# Mutating a nanobody against a Kribbella CBM35 domain-containing protein

The target was a CBM35 domain-containing protein from Kribbella.

Target sequence: MSAVRVVAGLALQVFLHGWMNGSRHLYVADVGWANDYPVVRGSRVRTEAERGMLNNCRVRTGAAGASQGAVAAYIDFPDSWVQNSVYAPVAGSYTLYVGYANGTSTTGTHGVVVNGNNQGVVSYPLTGWDNWREASTSITLAAGWNTVRLTKGDSYTEVDYLESQ

Starting nanobody, numbered sequentially along the chain: QVQLVESGGGLVQAGGSLRLSCAASGSVSIFDRMGWYRQAPGKQRDFLAVIDDDGITYYADSVKGRFTISRDNAKNTAYLQMNSLKVEDTAVYYCAAPKYGPRFKFYWGQGTQVTVSS

All structures and binding effects described here were predicted by computation, and none was measured.

## Candidate 1

With threonine in place of Arg33 and asparagine in place of Tyr100, the nanobody ranked far lower than the starting design. In CDR1, Arg33 had formed a salt bridge with target Asp76, hydrogen-bonded to target Asn56 and the Tyr74 backbone, and lain against the Tyr74 and Phe77 rings. In CDR3, Tyr100 had hydrogen-bonded to the same aspartate. The shorter replacements probably could not reach these partners, though the complex was too uncertain to show it.

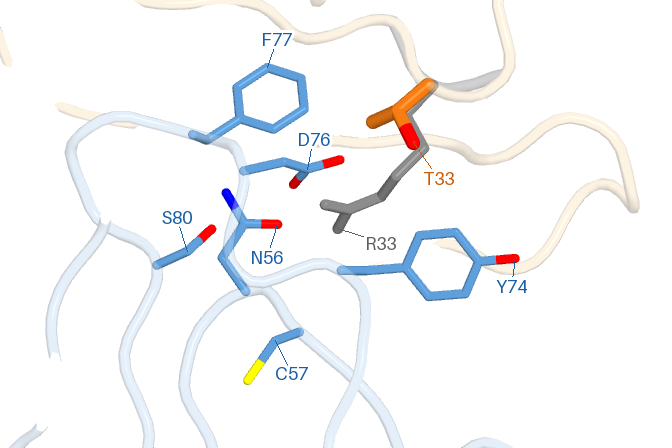
Threonine (orange) in place of Arg33 (gray), overlaid on the earlier pose, with target Asn56, Tyr74, Asp76 and Phe77 in blue. These views use one predicted model apiece and draw its polar contacts as dashes; the text follows the consensus of the predictions, so the two can differ.

## Candidate 2

Lysine in place of Arg33 and tryptophan in place of Phe104 gave a far poorer predicted binder, with no reliable binding geometry. Lysine kept the charge but lacked arginine's flat guanidinium group, which can donate hydrogen bonds in several directions. Tryptophan may also have crowded the spot where CDR3's Phe104 had met target Asp76, Lys152, Ser155 and Tyr156.

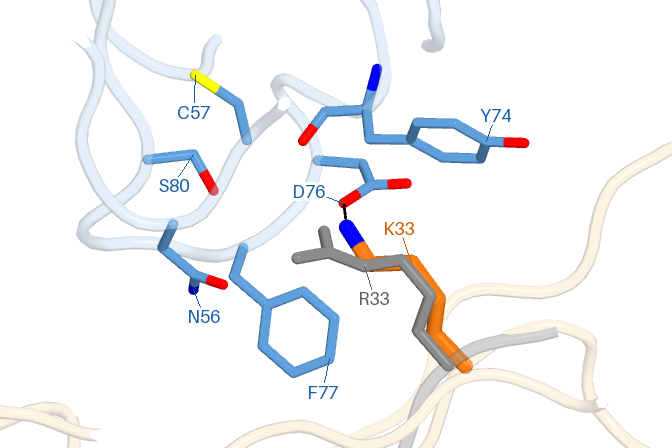
Lysine in place of Arg33, with target Asn56, Tyr74 and Asp76.

## Candidate 3

Isoleucine in place of Arg33, together with leucine in place of Phe106, was predicted to weaken binding greatly. The new contacts were unresolved, but isoleucine's side chain could supply none of arginine's polar bonds. Leucine also removed a CDR3 ring that had rested on target Phe77 and Pro78.

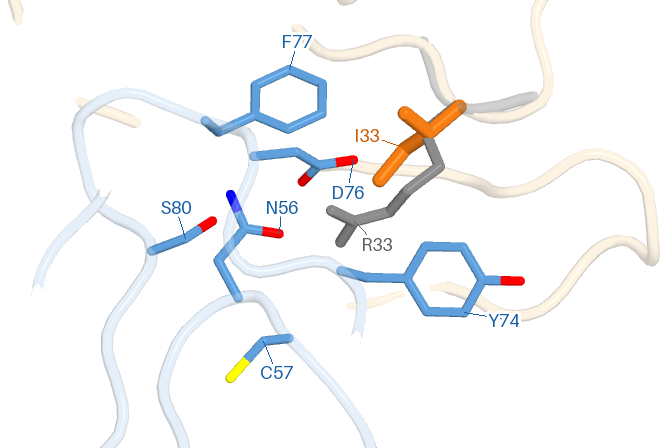
Isoleucine in place of Arg33, overlaid on the earlier pose beside target Asn56, Asp76 and Phe77.

## Candidate 4

Pairing lysine in place of Arg33 with phenylalanine in place of Tyr100 ranked far lower. Both mutations looked conservative, yet each removed a group that had bonded to target Asp76: the guanidinium and the hydroxyl. That may explain why the nanobody could not be placed with confidence.

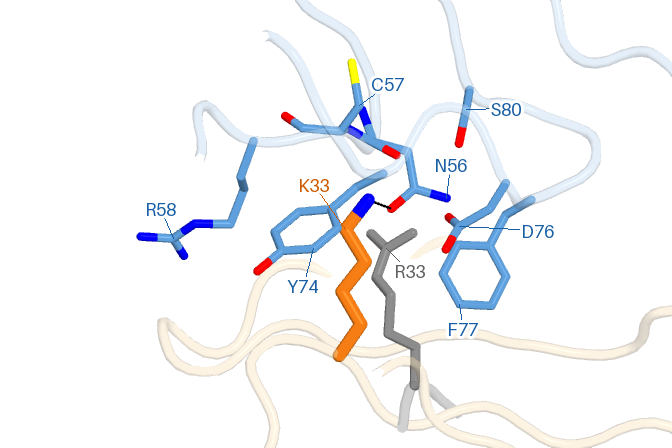
Lysine in place of Arg33, with target Asn56, Arg58, Tyr74 and Asp76.

## Candidate 5

Leucine in place of Ala97 and histidine in place of Phe106 made a much poorer predicted binder, so the starting design remained the current lead. Ala97 in CDR3 had only grazed target Phe77. Leucine may have been too bulky there, or histidine too polar for target Phe77 and Pro78, but there was no dependable structure to decide.

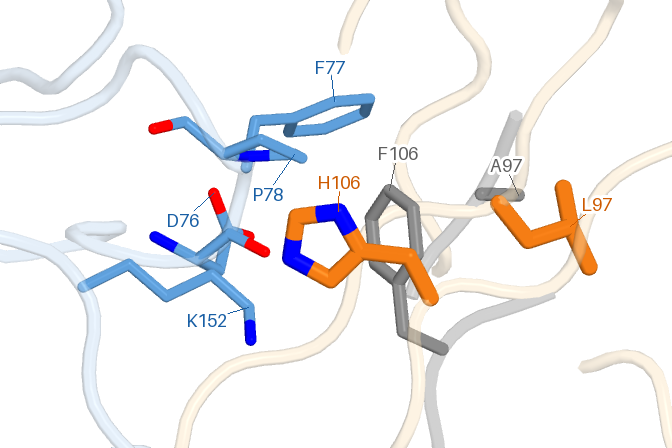
Leucine in place of Ala97 and histidine in place of Phe106, overlaid on the earlier pose near target Phe77 and Pro78.

## Candidate 6

With tyrosine in place of Ile56 and arginine in place of Tyr100, the design ranked higher and became the current lead. In CDR2, Tyr56 lay against target Arg58, which isoleucine had hardly reached. Arg100 exchanged a hydrogen bond to target Asp76 for a salt bridge, kept contact with Tyr156 and added Tyr74. Arginine pairs well with both aromatic rings and carboxylates, so either mutation could have outweighed the packing lost by binder Arg33 and Tyr58.

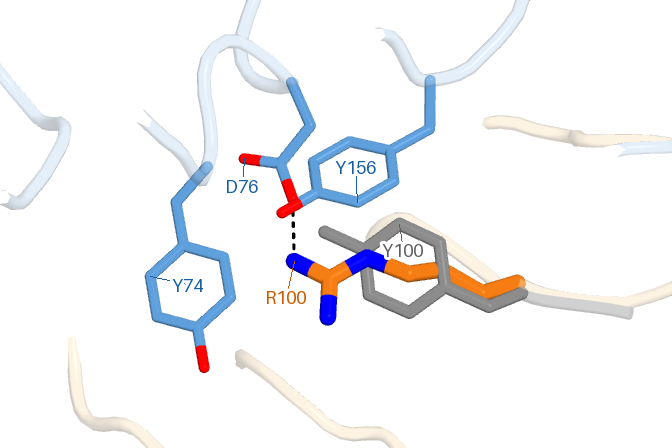
Arginine in place of Tyr100, with target Tyr74, Asp76 and Tyr156.

## Candidate 7

Phenylalanine in place of Tyr56 and leucine in place of Pro98 were predicted to weaken binding relative to the new lead. Position 56 still met target Arg58, and position 98 in CDR3 still met target Asp76 and Phe77. The contacts did not explain the decline.

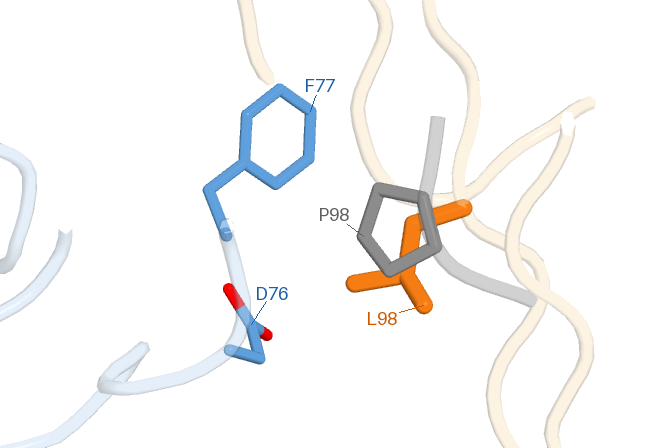
Leucine in place of Pro98, with target Asp76 and Phe77.

## Candidate 8

Tryptophan in place of Arg100 and leucine in place of Phe104 ranked far lower. Trp100 touched target Thr104 and Tyr156 but gave up the Asp76 salt bridge, while Leu104 lost target Lys152 and Tyr156. A backbone-to-backbone hydrogen bond between binder Pro102 and target Ser105 also disappeared, suggesting that CDR3 sat less snugly.

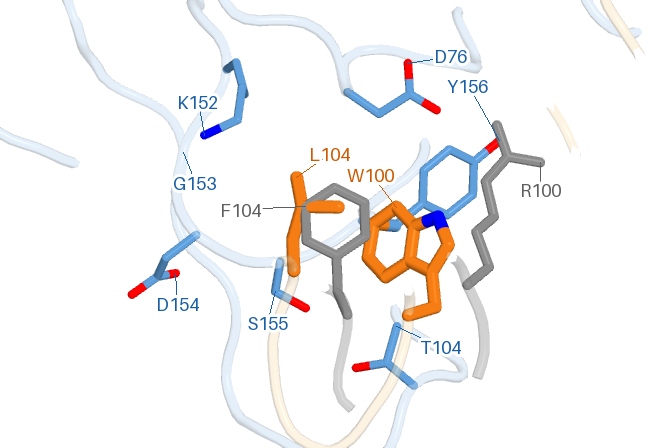
Tryptophan in place of Arg100 and leucine in place of Phe104, with target Asp76, Thr104, Lys152 and Tyr156.

## Candidate 9

Phenylalanine in place of Pro98 and tyrosine in place of Phe104 produced a better predicted binder, and both were carried forward. Phe98 kept proline's contacts with target Asp76 and Phe77 and extended to Tyr156. Tyr104 added hydrogen bonds to target Thr106 and the Ser155 backbone, and the backbone of binder Gly101 now bonded to target Tyr156. Wider aromatic packing and the new polar bonds could each have contributed.

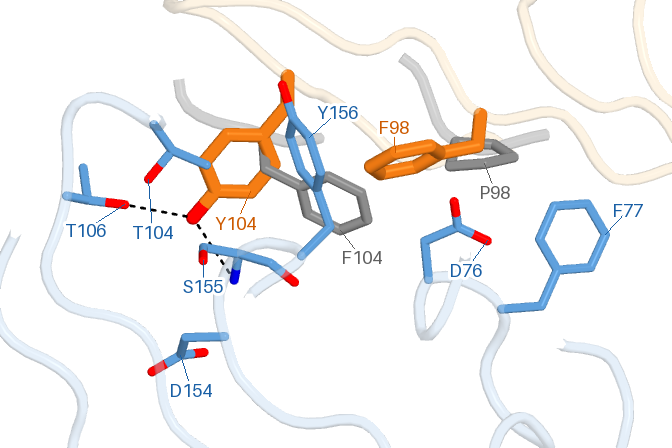
Phenylalanine in place of Pro98 and tyrosine in place of Phe104, with target Phe77, Thr106, Ser155 and Tyr156.

## Candidate 10

A version with glycine in place of Tyr56 and alanine in place of Phe98 ranked lower than the current lead. Gly56 scarcely reached target Arg58, and Ala98 retained only target Phe77. Elsewhere CDR3 both gained and lost hydrogen bonds, leaving the missing ring surfaces as a plausible cause.

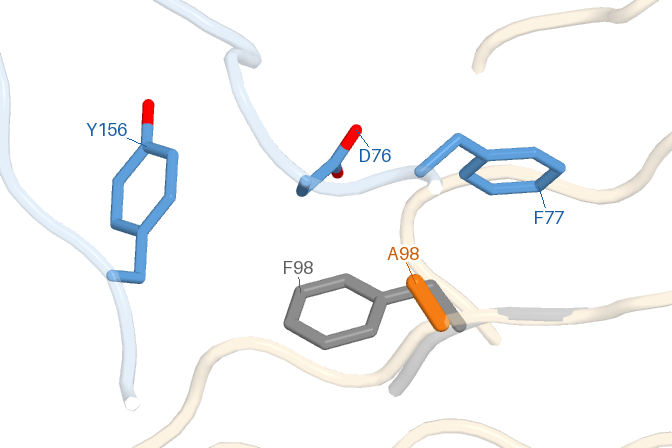
Alanine in place of Phe98, with target Asp76, Phe77 and Tyr156.

## Candidate 11

Lysine in place of Arg33 and phenylalanine in place of Arg100 were predicted to weaken binding sharply. Both arginines had formed salt bridges with target Asp76. No trustworthy complex emerged, perhaps because one charge was gone and the other had a different shape.

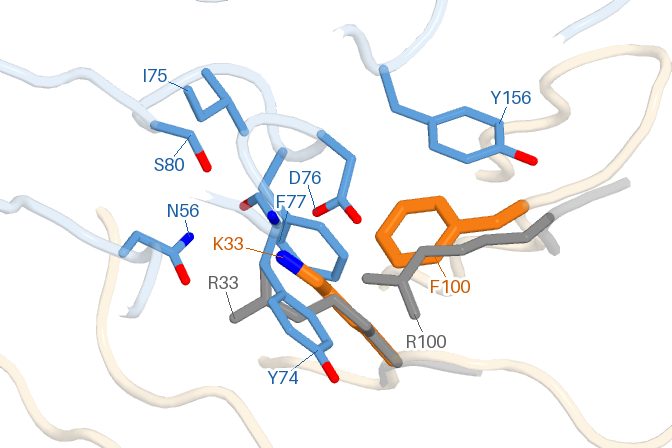
Lysine in place of Arg33 and phenylalanine in place of Arg100, overlaid on the earlier pose near target Tyr74, Asp76 and Tyr156.

## Candidate 12

Leucine in place of Arg33, again with phenylalanine in place of Arg100, gave a far poorer predicted binder. Its placement was uncertain, but two nonpolar side chains would presumably have left the charge on target Asp76 poorly compensated.

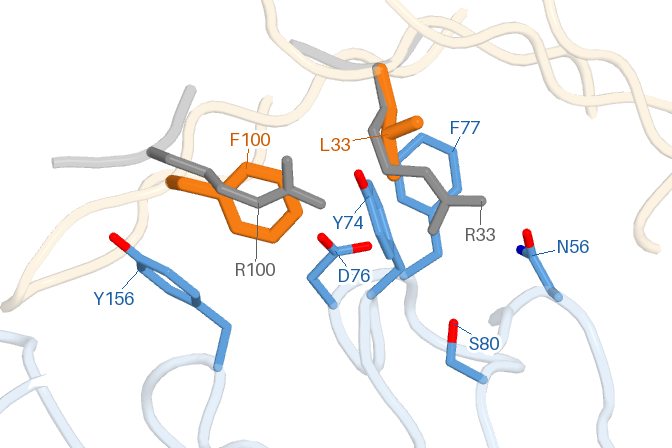
Leucine in place of Arg33 and phenylalanine in place of Arg100, overlaid on the earlier pose near target Asn56, Asp76 and Tyr156.

## Candidate 13

With glutamate in place of Asp52 and tyrosine in place of Gly101, the design ranked far lower. Glu52 in CDR2 preserved the salt bridge to target Arg58. Tyr101, however, found no lasting contact and lost glycine's backbone bond to target Tyr156. Neighboring CDR3 residues lost polar bonds to target Asp76, Ser105 and Thr106, although binder Tyr104 gained target Trp129. Replacing the flexible glycine may have distorted the loop, but it was not tested alone.

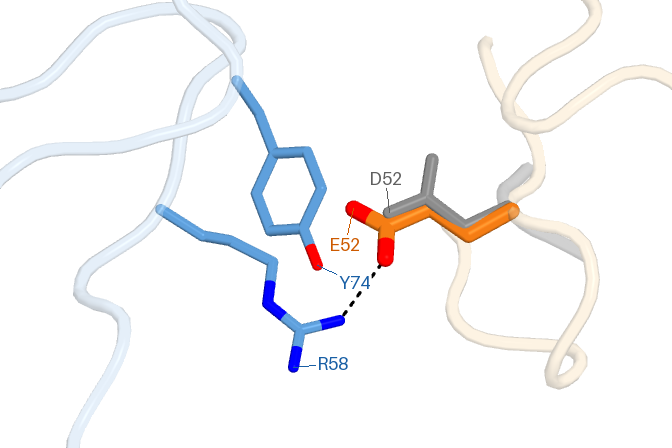
Glutamate in place of Asp52, with target Arg58 and Tyr74.

## Candidate 14

Glutamate in place of Asp52 and tyrosine in place of Arg100 made a much poorer predicted binder, without a well-defined complex. Tyrosine had fitted at position 100 in the starting design, but restoring it removed a salt bridge to target Asp76. Glutamate had now appeared in two steep declines, so its extra length beside target Arg58 was also suspect.

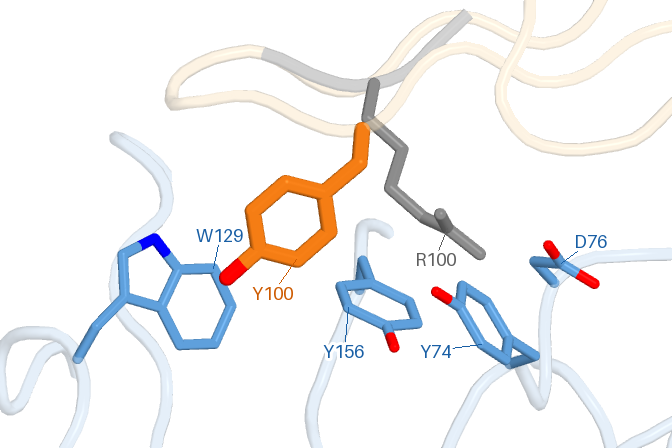
Tyrosine in place of Arg100, with target Tyr74, Asp76, Trp129 and Tyr156.

## Candidate 15

Glutamine in place of Tyr104 and glutamate in place of Phe106 were predicted to weaken binding greatly. The old rings had covered target Ser155 and Tyr156, and Phe77 and Pro78, respectively. New contacts could not be assigned, but glutamate probably suited that nonpolar patch badly, especially with target aspartates nearby.

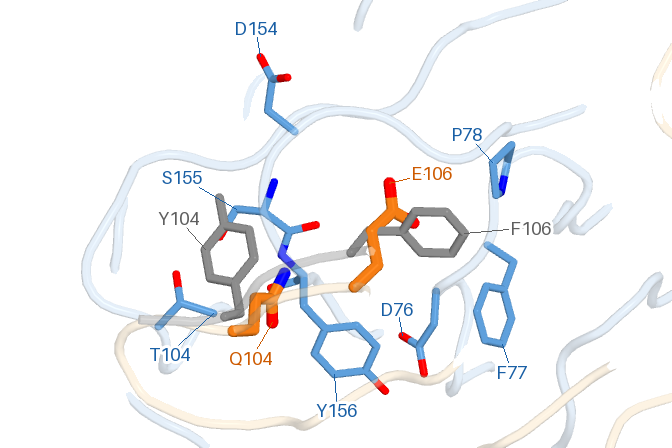
Glutamine in place of Tyr104 and glutamate in place of Phe106, with target Phe77, Pro78, Ser155 and Tyr156.

## Candidate 16

Lysine in place of Arg33 with histidine in place of Tyr58 ranked far lower, and its orientation on the target was unresolved. Tyr58 in CDR2 had hydrogen-bonded to target Asn55 and leaned on Asn56, which the shorter histidine may not have managed. Every candidate carrying Lys33 had fallen steeply, suggesting that charge alone was insufficient there.

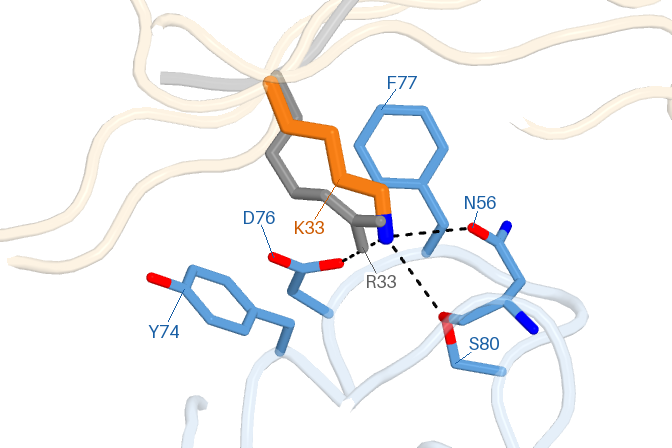
Lysine in place of Arg33, with target Asn56, Asp76 and Phe77.

## Candidate 17

Serine in place of Asp53 and serine in place of Lys105 gave a better predicted binder, which became the current lead. Neither position, in CDR2 and CDR3 respectively, held a persistent target contact before or after. Binder Pro102 regained its backbone-to-backbone bond with target Ser105, and binder Tyr104 bonded to the target Asp76 backbone, while binder Arg100 lost its salt bridge and its contact with target Tyr74. The benefit may have been indirect, as these mixed changes did not clearly explain it.

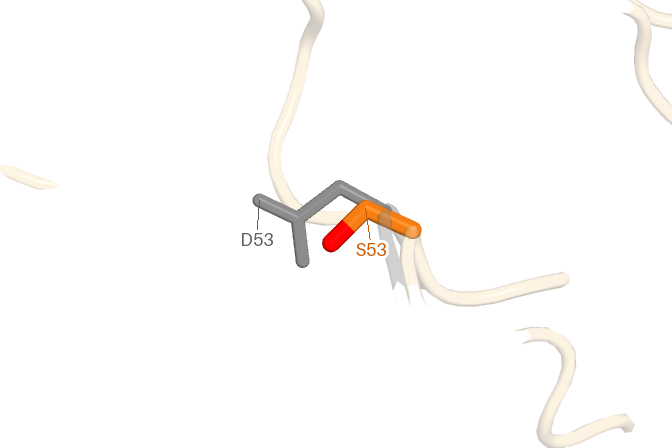
Serine in place of Asp53, with no target residue near enough to show.

## What the predictions favored

Candidate 17 was the best overall, ranking far higher than the start with a confidently modelled interface. It carried the new residues Ser53, Tyr56, Phe98, Arg100, Tyr104 and Ser105.

Final sequence: QVQLVESGGGLVQAGGSLRLSCAASGSVSIFDRMGWYRQAPGKQRDFLAVIDSDGYTYYADSVKGRFTISRDNAKNTAYLQMNSLKVEDTAVYYCAAFKRGPRYSFYWGQGTQVTVSS

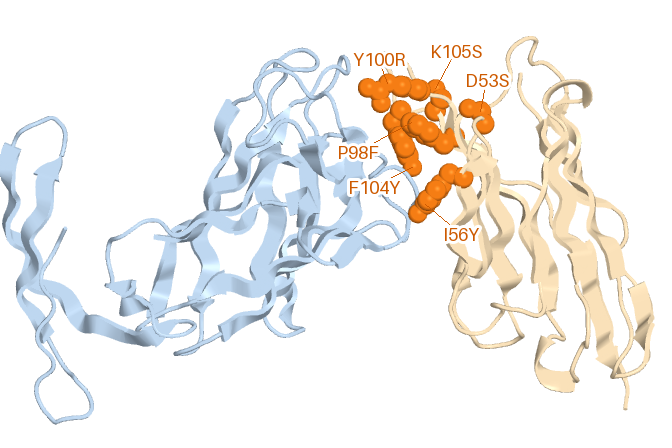
The final complex, with the target pale blue, the nanobody pale orange and the mutated side chains as orange spheres.

Because mutations came in pairs, preferences at single positions remained inferences. The most consistent was for binder Arg33, facing target Asn56, Tyr74 and Asp76. The predictions also favored aromatic side chains: binder Phe98 and Phe106 around target Phe77, binder Tyr104 against target Ser155 and Tyr156, and binder Tyr58 beside target Asn55. Target Arg58 was met by binder Asp52, Asp54 and Tyr56. Framework residues Tyr37, Phe47 and Trp108, never varied, covered the target loop from Phe77 to Asp79.

Within CDR3, the higher-ranked designs kept Gly101 and Pro102 for backbone hydrogen bonds and had arginine at position 100, although its salt bridge was dispensable. Serines were favored at the noncontacting binder positions 53 and 105. The predictions disfavored candidates that replaced Arg33, even with lysine, lengthened Asp52, enlarged Ala97 or Gly101, or traded the interface rings for smaller or charged side chains.